# Side-chain swaps in a minibinder for glutamyl-tRNA(Gln) amidotransferase subunit E

The target is glutamyl-tRNA(Gln) amidotransferase subunit E from Acidobacteriota.

Target sequence: MTDATLPARLNTDIATAMRARDQETLDALRMLKTALTNKRVELTRDLDDLEALQVVTALVKQRRDSVSQFAAAGRQELADKEQREAGILERYLPAALDAAALAALIDEAVRESGATSARDMGKVMKALMPRLAGQVVDGKAVNEQVKARLGAG

Starting binder: SVYVENMDALAVTITDKNGKQGLLMLDVETHKVYMGSNAIEDEDLAVEVEMKFFKIWELAAEGSPESKKEARKELEELERLLRKNGFKMTAEEL

A model of the two together, with the target as the first chain:
Amino acid sequence: MTDATLPARLNTDIATAMRARDQETLDALRMLKTALTNKRVELTRDLDDLEALQVVTALVKQRRDSVSQFAAAGRQELADKEQREAGILERYLPAALDAAALAALIDEAVRESGATSARDMGKVMKALMPRLAGQVVDGKAVNEQVKARLGAG
Amino acid sequence: SVYVENMDALAVTITDKNGKQGLLMLDVETHKVYMGSNAIEDEDLAVEVEMKFFKIWELAAEGSPESKKEARKELEELERLLRKNGFKMTAEEL
Repeated sequence: MTDATLPARLNTDIATAMRARDQETLDALRMLKTALTNKRVELTRDLDDLEALQVVTALVKQRRDSVSQFAAAGRQELADKEQREAGILERYLPAALDAAALAALIDEAVRESGATSARDMGKVMKALMPRLAGQVVDGKAVNEQVKARLGAG
Repeated sequence: SVYVENMDALAVTITDKNGKQGLLMLDVETHKVYMGSNAIEDEDLAVEVEMKFFKIWELAAEGSPESKKEARKELEELERLLRKNGFKMTAEEL
């Protein structure tokens, strides 16, 4: 994650949306702030990163469910609104590990596993998984980069 | 049910006997996989869980009805693995 906590970033983004008079963004971000506050009250302590992530993911799910429901009912304008709100909230989900950092972890996993060919994909993945703990990764990038390194064997 | 049929986005919560939680998340559309299995102190088990969860994402991302059926089957196997080792698992479609 970045240096800023999710609540601090959220407060900044709310202020920005207020200055821009971006009501749609404001509505989505206030919904998130309310959900985070409710969880904090329930726990009677500040949320840790995992708990905050769970709150964000639940709200994104609610928006995606609403998109499906409105689209099925022929209410496309409402479905589009929910999709835009989901997009706003998705910005608070953590970003995937950047390509250079991922490449470094994969290189270490290939070296440690002793892998030399595509047949060794499973060995590389097994060595890689502990290095990905606590990270968000692009699964397609993982598979492509591991495969590229093993294809020379 | 409808939840089981749609494997496009999933959050899995793992809870140990003391209430310590870990979170695994996948999203087929964005390709994101999150493997925060901090509740599992046994390193070999944690790796096995992470490998299964990544496999679930791969199968779901492949997208065929057959691959999605296999993804659901692997999710059930993940639950059995965790339960056998003293963890509770919940899964929610995102």

Every structure and outcome here comes from computation, and none has been measured in the lab.

## A9E, G22M, V33Y and E50I

What do A9E, G22M, V33Y and E50I do to the starting binder? The modelled interface deteriorates sharply, leaving no reliable pose.

In the parent sequence, binder V33 pairs its backbone with target V137, and binder E50 rests against target M129. Tyrosine can make the same backbone bond, though its ring may crowd the pairing. Without a trustworthy structure, the cause stays open, and the swaps are dropped.

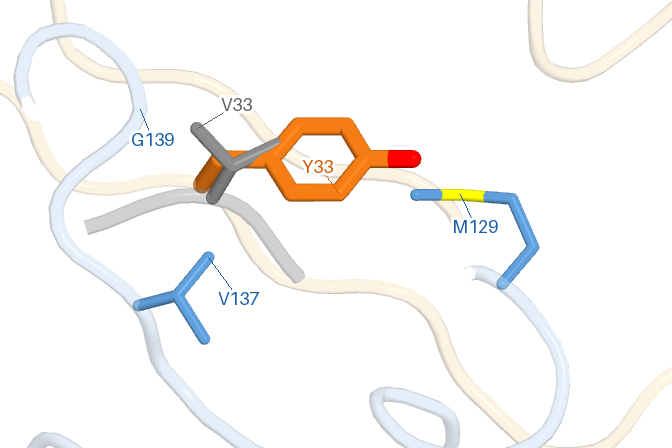
V33Y near target M129, V137 and G139, with the old side chain gray, the new one orange and target residues blue. The close-ups each come from a single predicted structure, whose polar contacts are dashed; some don't hold up in repeat predictions, and the text doesn't count them.

## L23Q, M35F, V47K and E93R

How does a design with L23Q, M35F, V47K and E93R fare? It underperforms badly in silico and is discarded.

Binder L23 ordinarily lies against target L50 and Q54, binder M35 against target M129 and L132, and binder V47 against target P130. Polar groups and a rigid ring may suit these largely greasy spots poorly, but the new placement is too uncertain to tell.

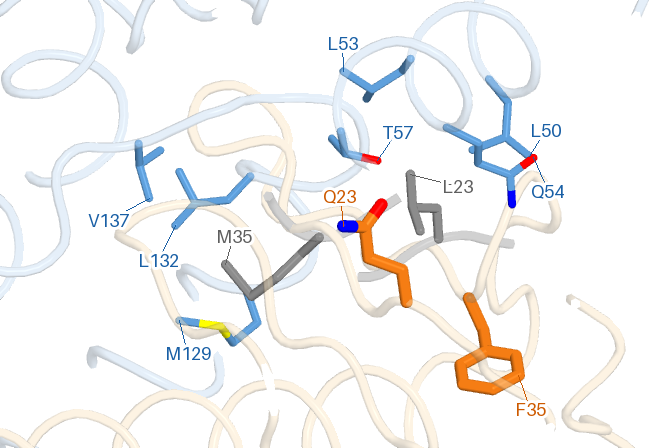
M35F and L23Q laid onto the parent pose, with target L50, Q54, M129 and L132.

## M35R and E58R

Is there room for two arginines, M35R and E58R? The pair is predicted to weaken binding greatly, so the parent sequence stands.

Binder R35 still touches target M129 and bonds to its backbone, but loses methionine's contact with target L132 and the backbone bond to G134. Binder R58 only grazes target N143, where glutamate made a hydrogen bond. Either loss could matter.

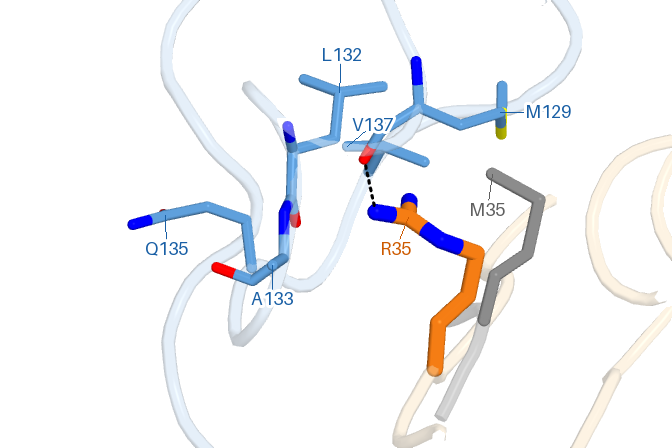
M35R among target M129, L132, A133, Q135 and V137.

## L23I, Y34K and E93R

What follows from L23I, Y34K and E93R? The modelled interface deteriorates severely, and none is kept.

The binder adopts a different pose in which none of the new residues holds a steady contact. Binder Y34 had spanned target L53 and the loop from G134 to V136. Lysine offers no comparable flat surface, a plausible cause, although binder position 23 also loses its packing.

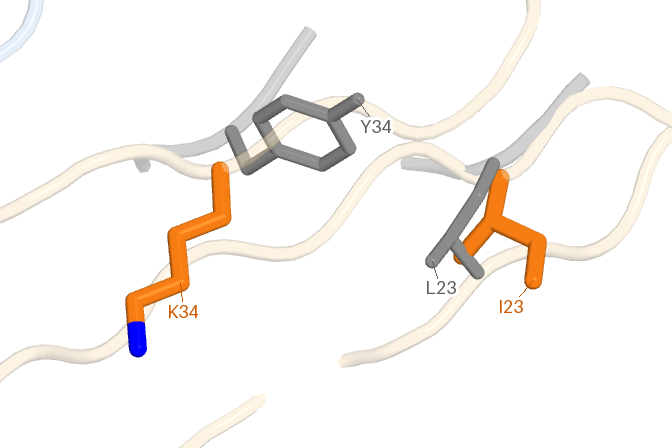
Y34K and L23I with the old binder laid onto the new pose, and no target residue near enough to draw.

## E50M, E58T and T90D

Do E50M, E58T and T90D make a difference? Yes, the design outperforms in silico and becomes the parent sequence.

Binder M50 keeps the contact with target M129 and adds A133, a nonpolar patch that probably suits methionine. Binder T58 preserves the hydrogen bond to target N143 with a shorter side chain, while binder D90 has no lasting contact. Elsewhere, binder E92 gains a hydrogen bond to target Q54, and binder D27 loses its salt bridge to target R64. No single swap can claim the gain.

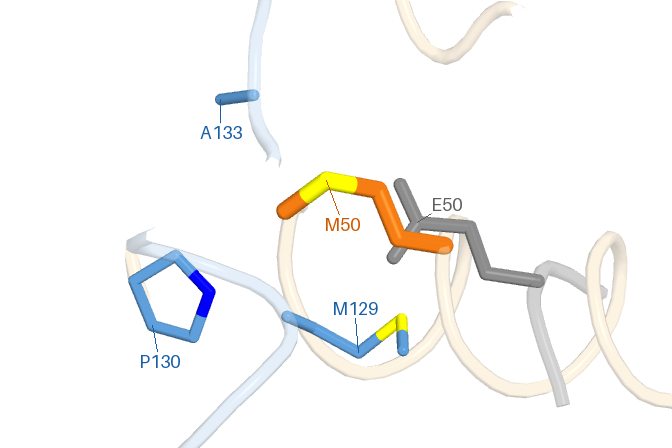
E50M beside target M129, P130 and A133.

## F54A and W57R

What happens when F54A and W57R replace two aromatic rings? The change is expected to hurt a great deal, and it is left behind.

Binder F54 nestles among target M125, M129, G139, V142 and N143, while binder W57 covers target G139 and K140. The variant has no dependable pose. Alanine would presumably leave a hydrophobic hollow unfilled, though its effect cannot be separated from the arginine's.

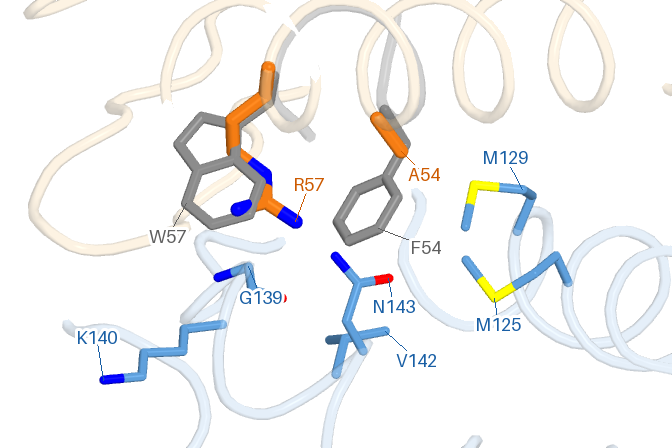
F54A and W57R laid onto the parent pose, with target M125, M129, G139, K140, V142 and N143.

## A9E and M25A

How do A9E and M25A play out together? Predicted binding is about the same, and the parent sequence stays.

Shortening binder M25 removes its packing against target L53 and T57. Meanwhile, binder E9 and D27 both form salt bridges with target K61. The gains may offset the loss, or neither may matter much.

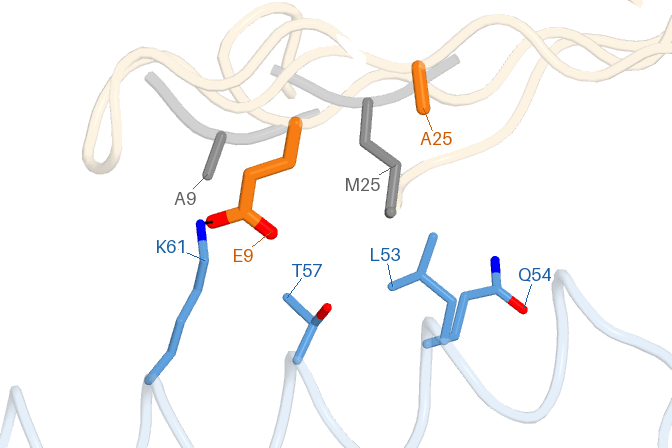
M25A and A9E with target L53, Q54, T57 and K61.

## V47G and E92F

What about V47G with E92F? This design underperforms in silico and is set aside.

Binder V47 sits against target K126 and P130, whereas glycine only skims the surface and tends to destabilize helices. Binder F92 gives up glutamate's hydrogen bond to target Q54 and finds no steady partner. Both are plausible costs.

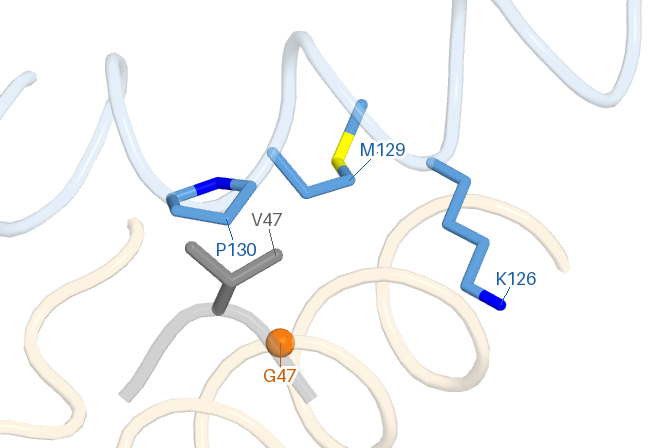
V47G opposite target K126, M129 and P130.

## L23D, D27E and M51R

Can the binder take L23D, D27E and M51R? They are predicted to weaken binding drastically and are not adopted.

Binder L23 had touched target L50, and binder M51 had leaned on target M125, K126 and M129. Burying charges against such hydrocarbon is costly, which may explain why no convincing pose emerges. Binder D27 had only brushed target K61.

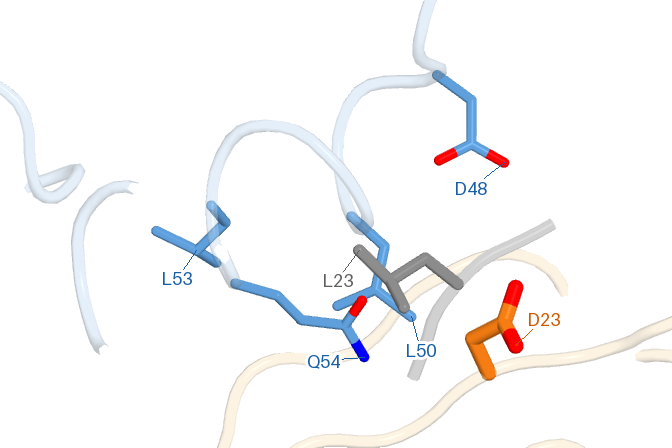
L23D near target D48, L50, L53 and Q54.

## Y34W and G36T

Do Y34W and G36T shift the balance? The modelled interface holds roughly level, so the parent sequence is retained.

Binder W34 keeps target L53 and V136 and trades target Q135 for P94. Binder T36, like the glycine, hardly reaches target G134. Set beside the design containing Y34K, this suggests that either large aromatic ring can serve at position 34.

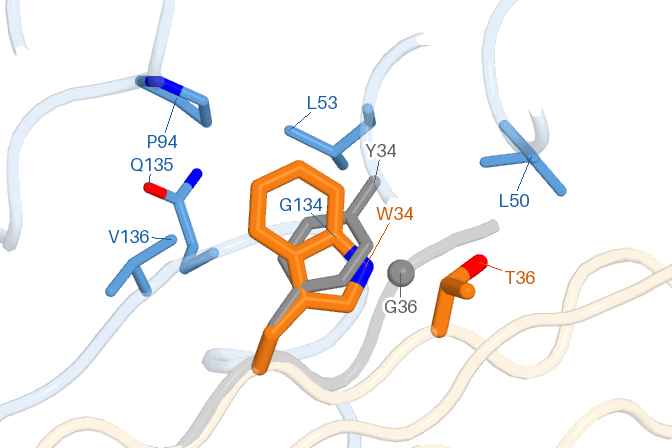
Y34W and G36T with target L53, P94, G134, Q135 and V136.

## D27W, V47W and T58L

What comes of the more hydrophobic D27W, V47W and T58L? Together they are expected to hurt substantially, and all are dropped.

Neither tryptophan settles in: binder W27 makes glancing contact with target T57 and L93, and binder W47 only brushes target K126 and P130, where valine packed. Binder L58 touches target N143 but cannot hydrogen-bond through its side chain. Added bulk apparently brings no better fit.

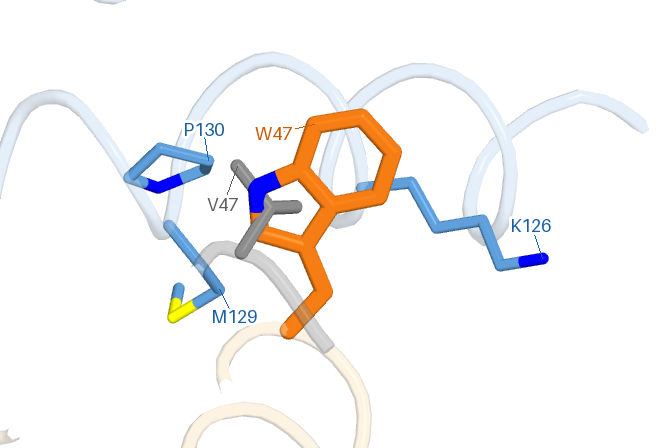
V47W beside target K126, M129 and P130.

## G36N and W57Y

Where do G36N and W57Y lead? The modelled interface improves, and both enter the parent sequence.

Binder N36 reaches target L50, giving a side-chain contact that glycine could not. Binder Y57 stays against target G139 and replaces tryptophan's packing on target K140 with a hydrogen bond to its backbone. Binder L94 also regains contact with target T57. Either swap, or both, could be responsible.

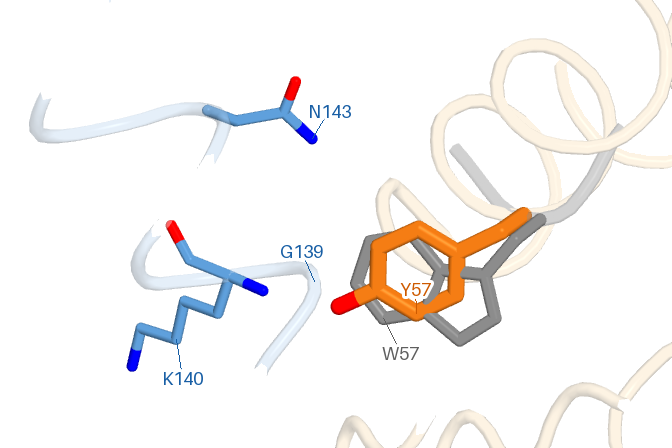
W57Y with target G139, K140 and N143.

## M25L, V47A and T58V

Are the modest swaps M25L, V47A and T58V felt? They are, and the design underperforms its parent sequence in silico.

Binder L25 retains target L53 but loses Q54 and T57, and binder A47 loses target K126. Binder V58 has threonine's shape without the hydroxyl, so the bond to target N143 disappears. Since an earlier design tolerated M25A, positions 47 and 58 may matter more. None of the swaps is kept.

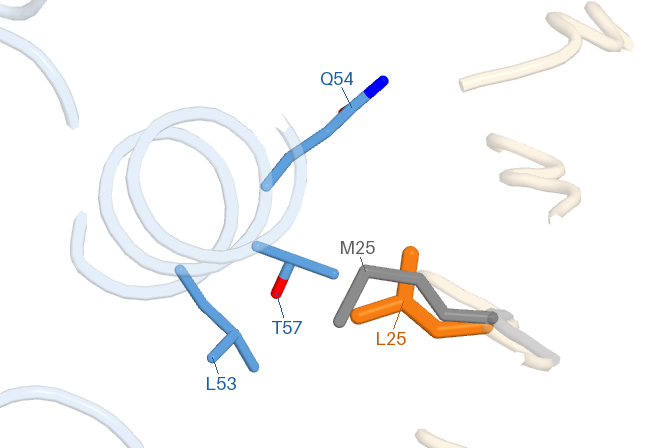
M25L against target L53, Q54 and T57.

## T13N, Q21R, G22S and V47T

What is the effect of T13N, Q21R, G22S and V47T? The set is predicted to strengthen binding and is carried forward.

Binder Q21 had only hovered near target D48 and E51, but arginine forms salt bridges with both, a natural match for this acidic patch. Binder N13 hydrogen-bonds to target Q54. Binder T47 preserves valine's contacts with target K126 and P130, and binder S22 remains marginal. The new polar bonds are the likeliest explanation, though no swap is tested alone.

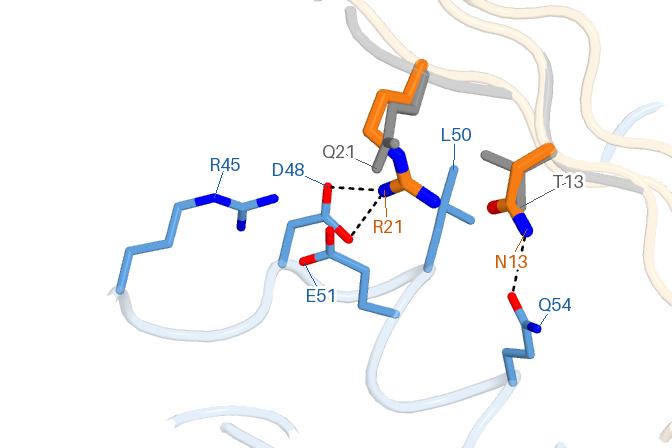
Q21R and T13N with target R45, D48, L50, E51 and Q54.

## T47S, M50A, Y57K and L94Q

How does the complex respond to T47S, M50A, Y57K and L94Q? Its modelled interface deteriorates, and the parent sequence remains.

Binder S47 exchanges its packing for a hydrogen bond to the backbone of target K126. Binder A50 no longer reaches target A133, binder K57 loses the bond to target K140, and binder Q94 keeps target A58 but loses T57. Several small losses probably add up.

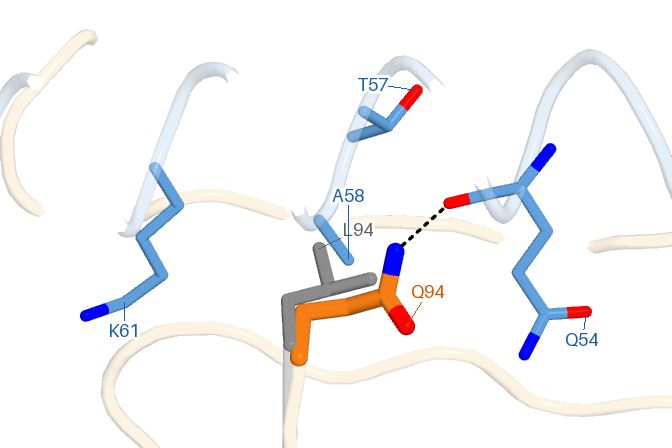
L94Q near target Q54, T57, A58 and K61.

## L10V, R21K, M50Q and R83K

Do L10V, R21K, M50Q and R83K change the picture? The design performs much like its parent sequence in silico and does not replace it.

Binder K21 keeps the salt bridges to target D48 and E51 despite lying near the positive target R45, so charge may matter more than arginine's shape. Binder Q50 holds target M129 and loses A133, suggesting that the latter contact is dispensable. Binder positions 10 and 83 make no steady target contact.

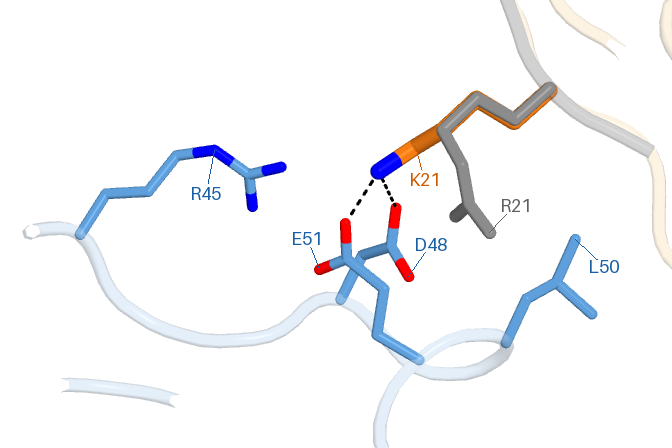
R21K among target R45, D48, L50 and E51.

## A9L, H31V, V33M and E92K

What do A9L, H31V, V33M and E92K bring? They are expected to hurt and are not taken up.

Binder V31 and M33 maintain the backbone bonds to target G139 and V137, and binder L9 adds contact with target T57. Binder K92, however, loses the hydrogen bond to target Q54 and puts a positive charge near target K39. That reversal is a reasonable suspect, especially as the design with E92F also lost ground.

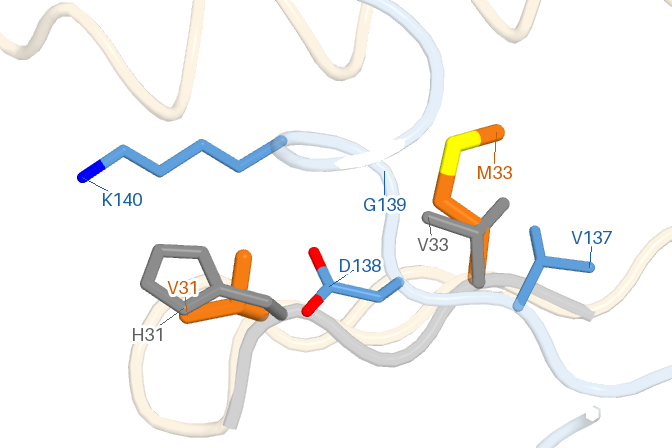
H31V and V33M along target V137, D138, G139 and K140.

## The resulting design and what the target favors

The best design carries T13N, Q21R, G22S, G36N, V47T, E50M, W57Y, E58T and T90D, and it far outperforms the starting binder in silico.

Its sequence: SVYVENMDALAVNITDKNGKRSLLMLDVETHKVYMNSNAIEDEDLATEVMMKFFKIYTLAAEGSPESKKEARKELEELERLLRKNGFKMDAEEL

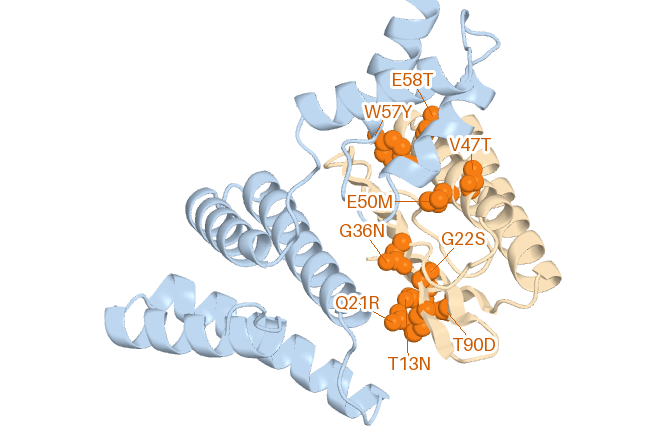
The whole final complex, with the target pale blue, the binder pale orange and side chains that differ from the start as orange spheres.

The predictions favor a binder strand whose residues 31, 33 and 35 pair backbone to backbone with target G139, V137 and G134, with a large aromatic at binder 34 covering target L53 and V136. Around target M129 they favor hydrophobic side chains, namely binder M35, M51 and F54, with methionine or glutamine at 50. Binder L23 supplies similar packing against target L50.

Around that core, the preferred designs have a positive residue at binder 21 facing target D48 and E51, and hydrogen-bonding partners for target Q54 at binder 13 and 92. Along the binder helix, they have valine or threonine at 47, an aromatic such as tyrosine at 57, and a side chain at 58 that can hydrogen-bond to target N143.

Because the swaps come in groups, these preferences are inferences. With that caution, the predictions argue against putting charges at binder 23, 34, 35 or 51, removing the rings at 54 and 57, making position 47 much larger or smaller, and giving up the hydrogen bonds at 58 and 92.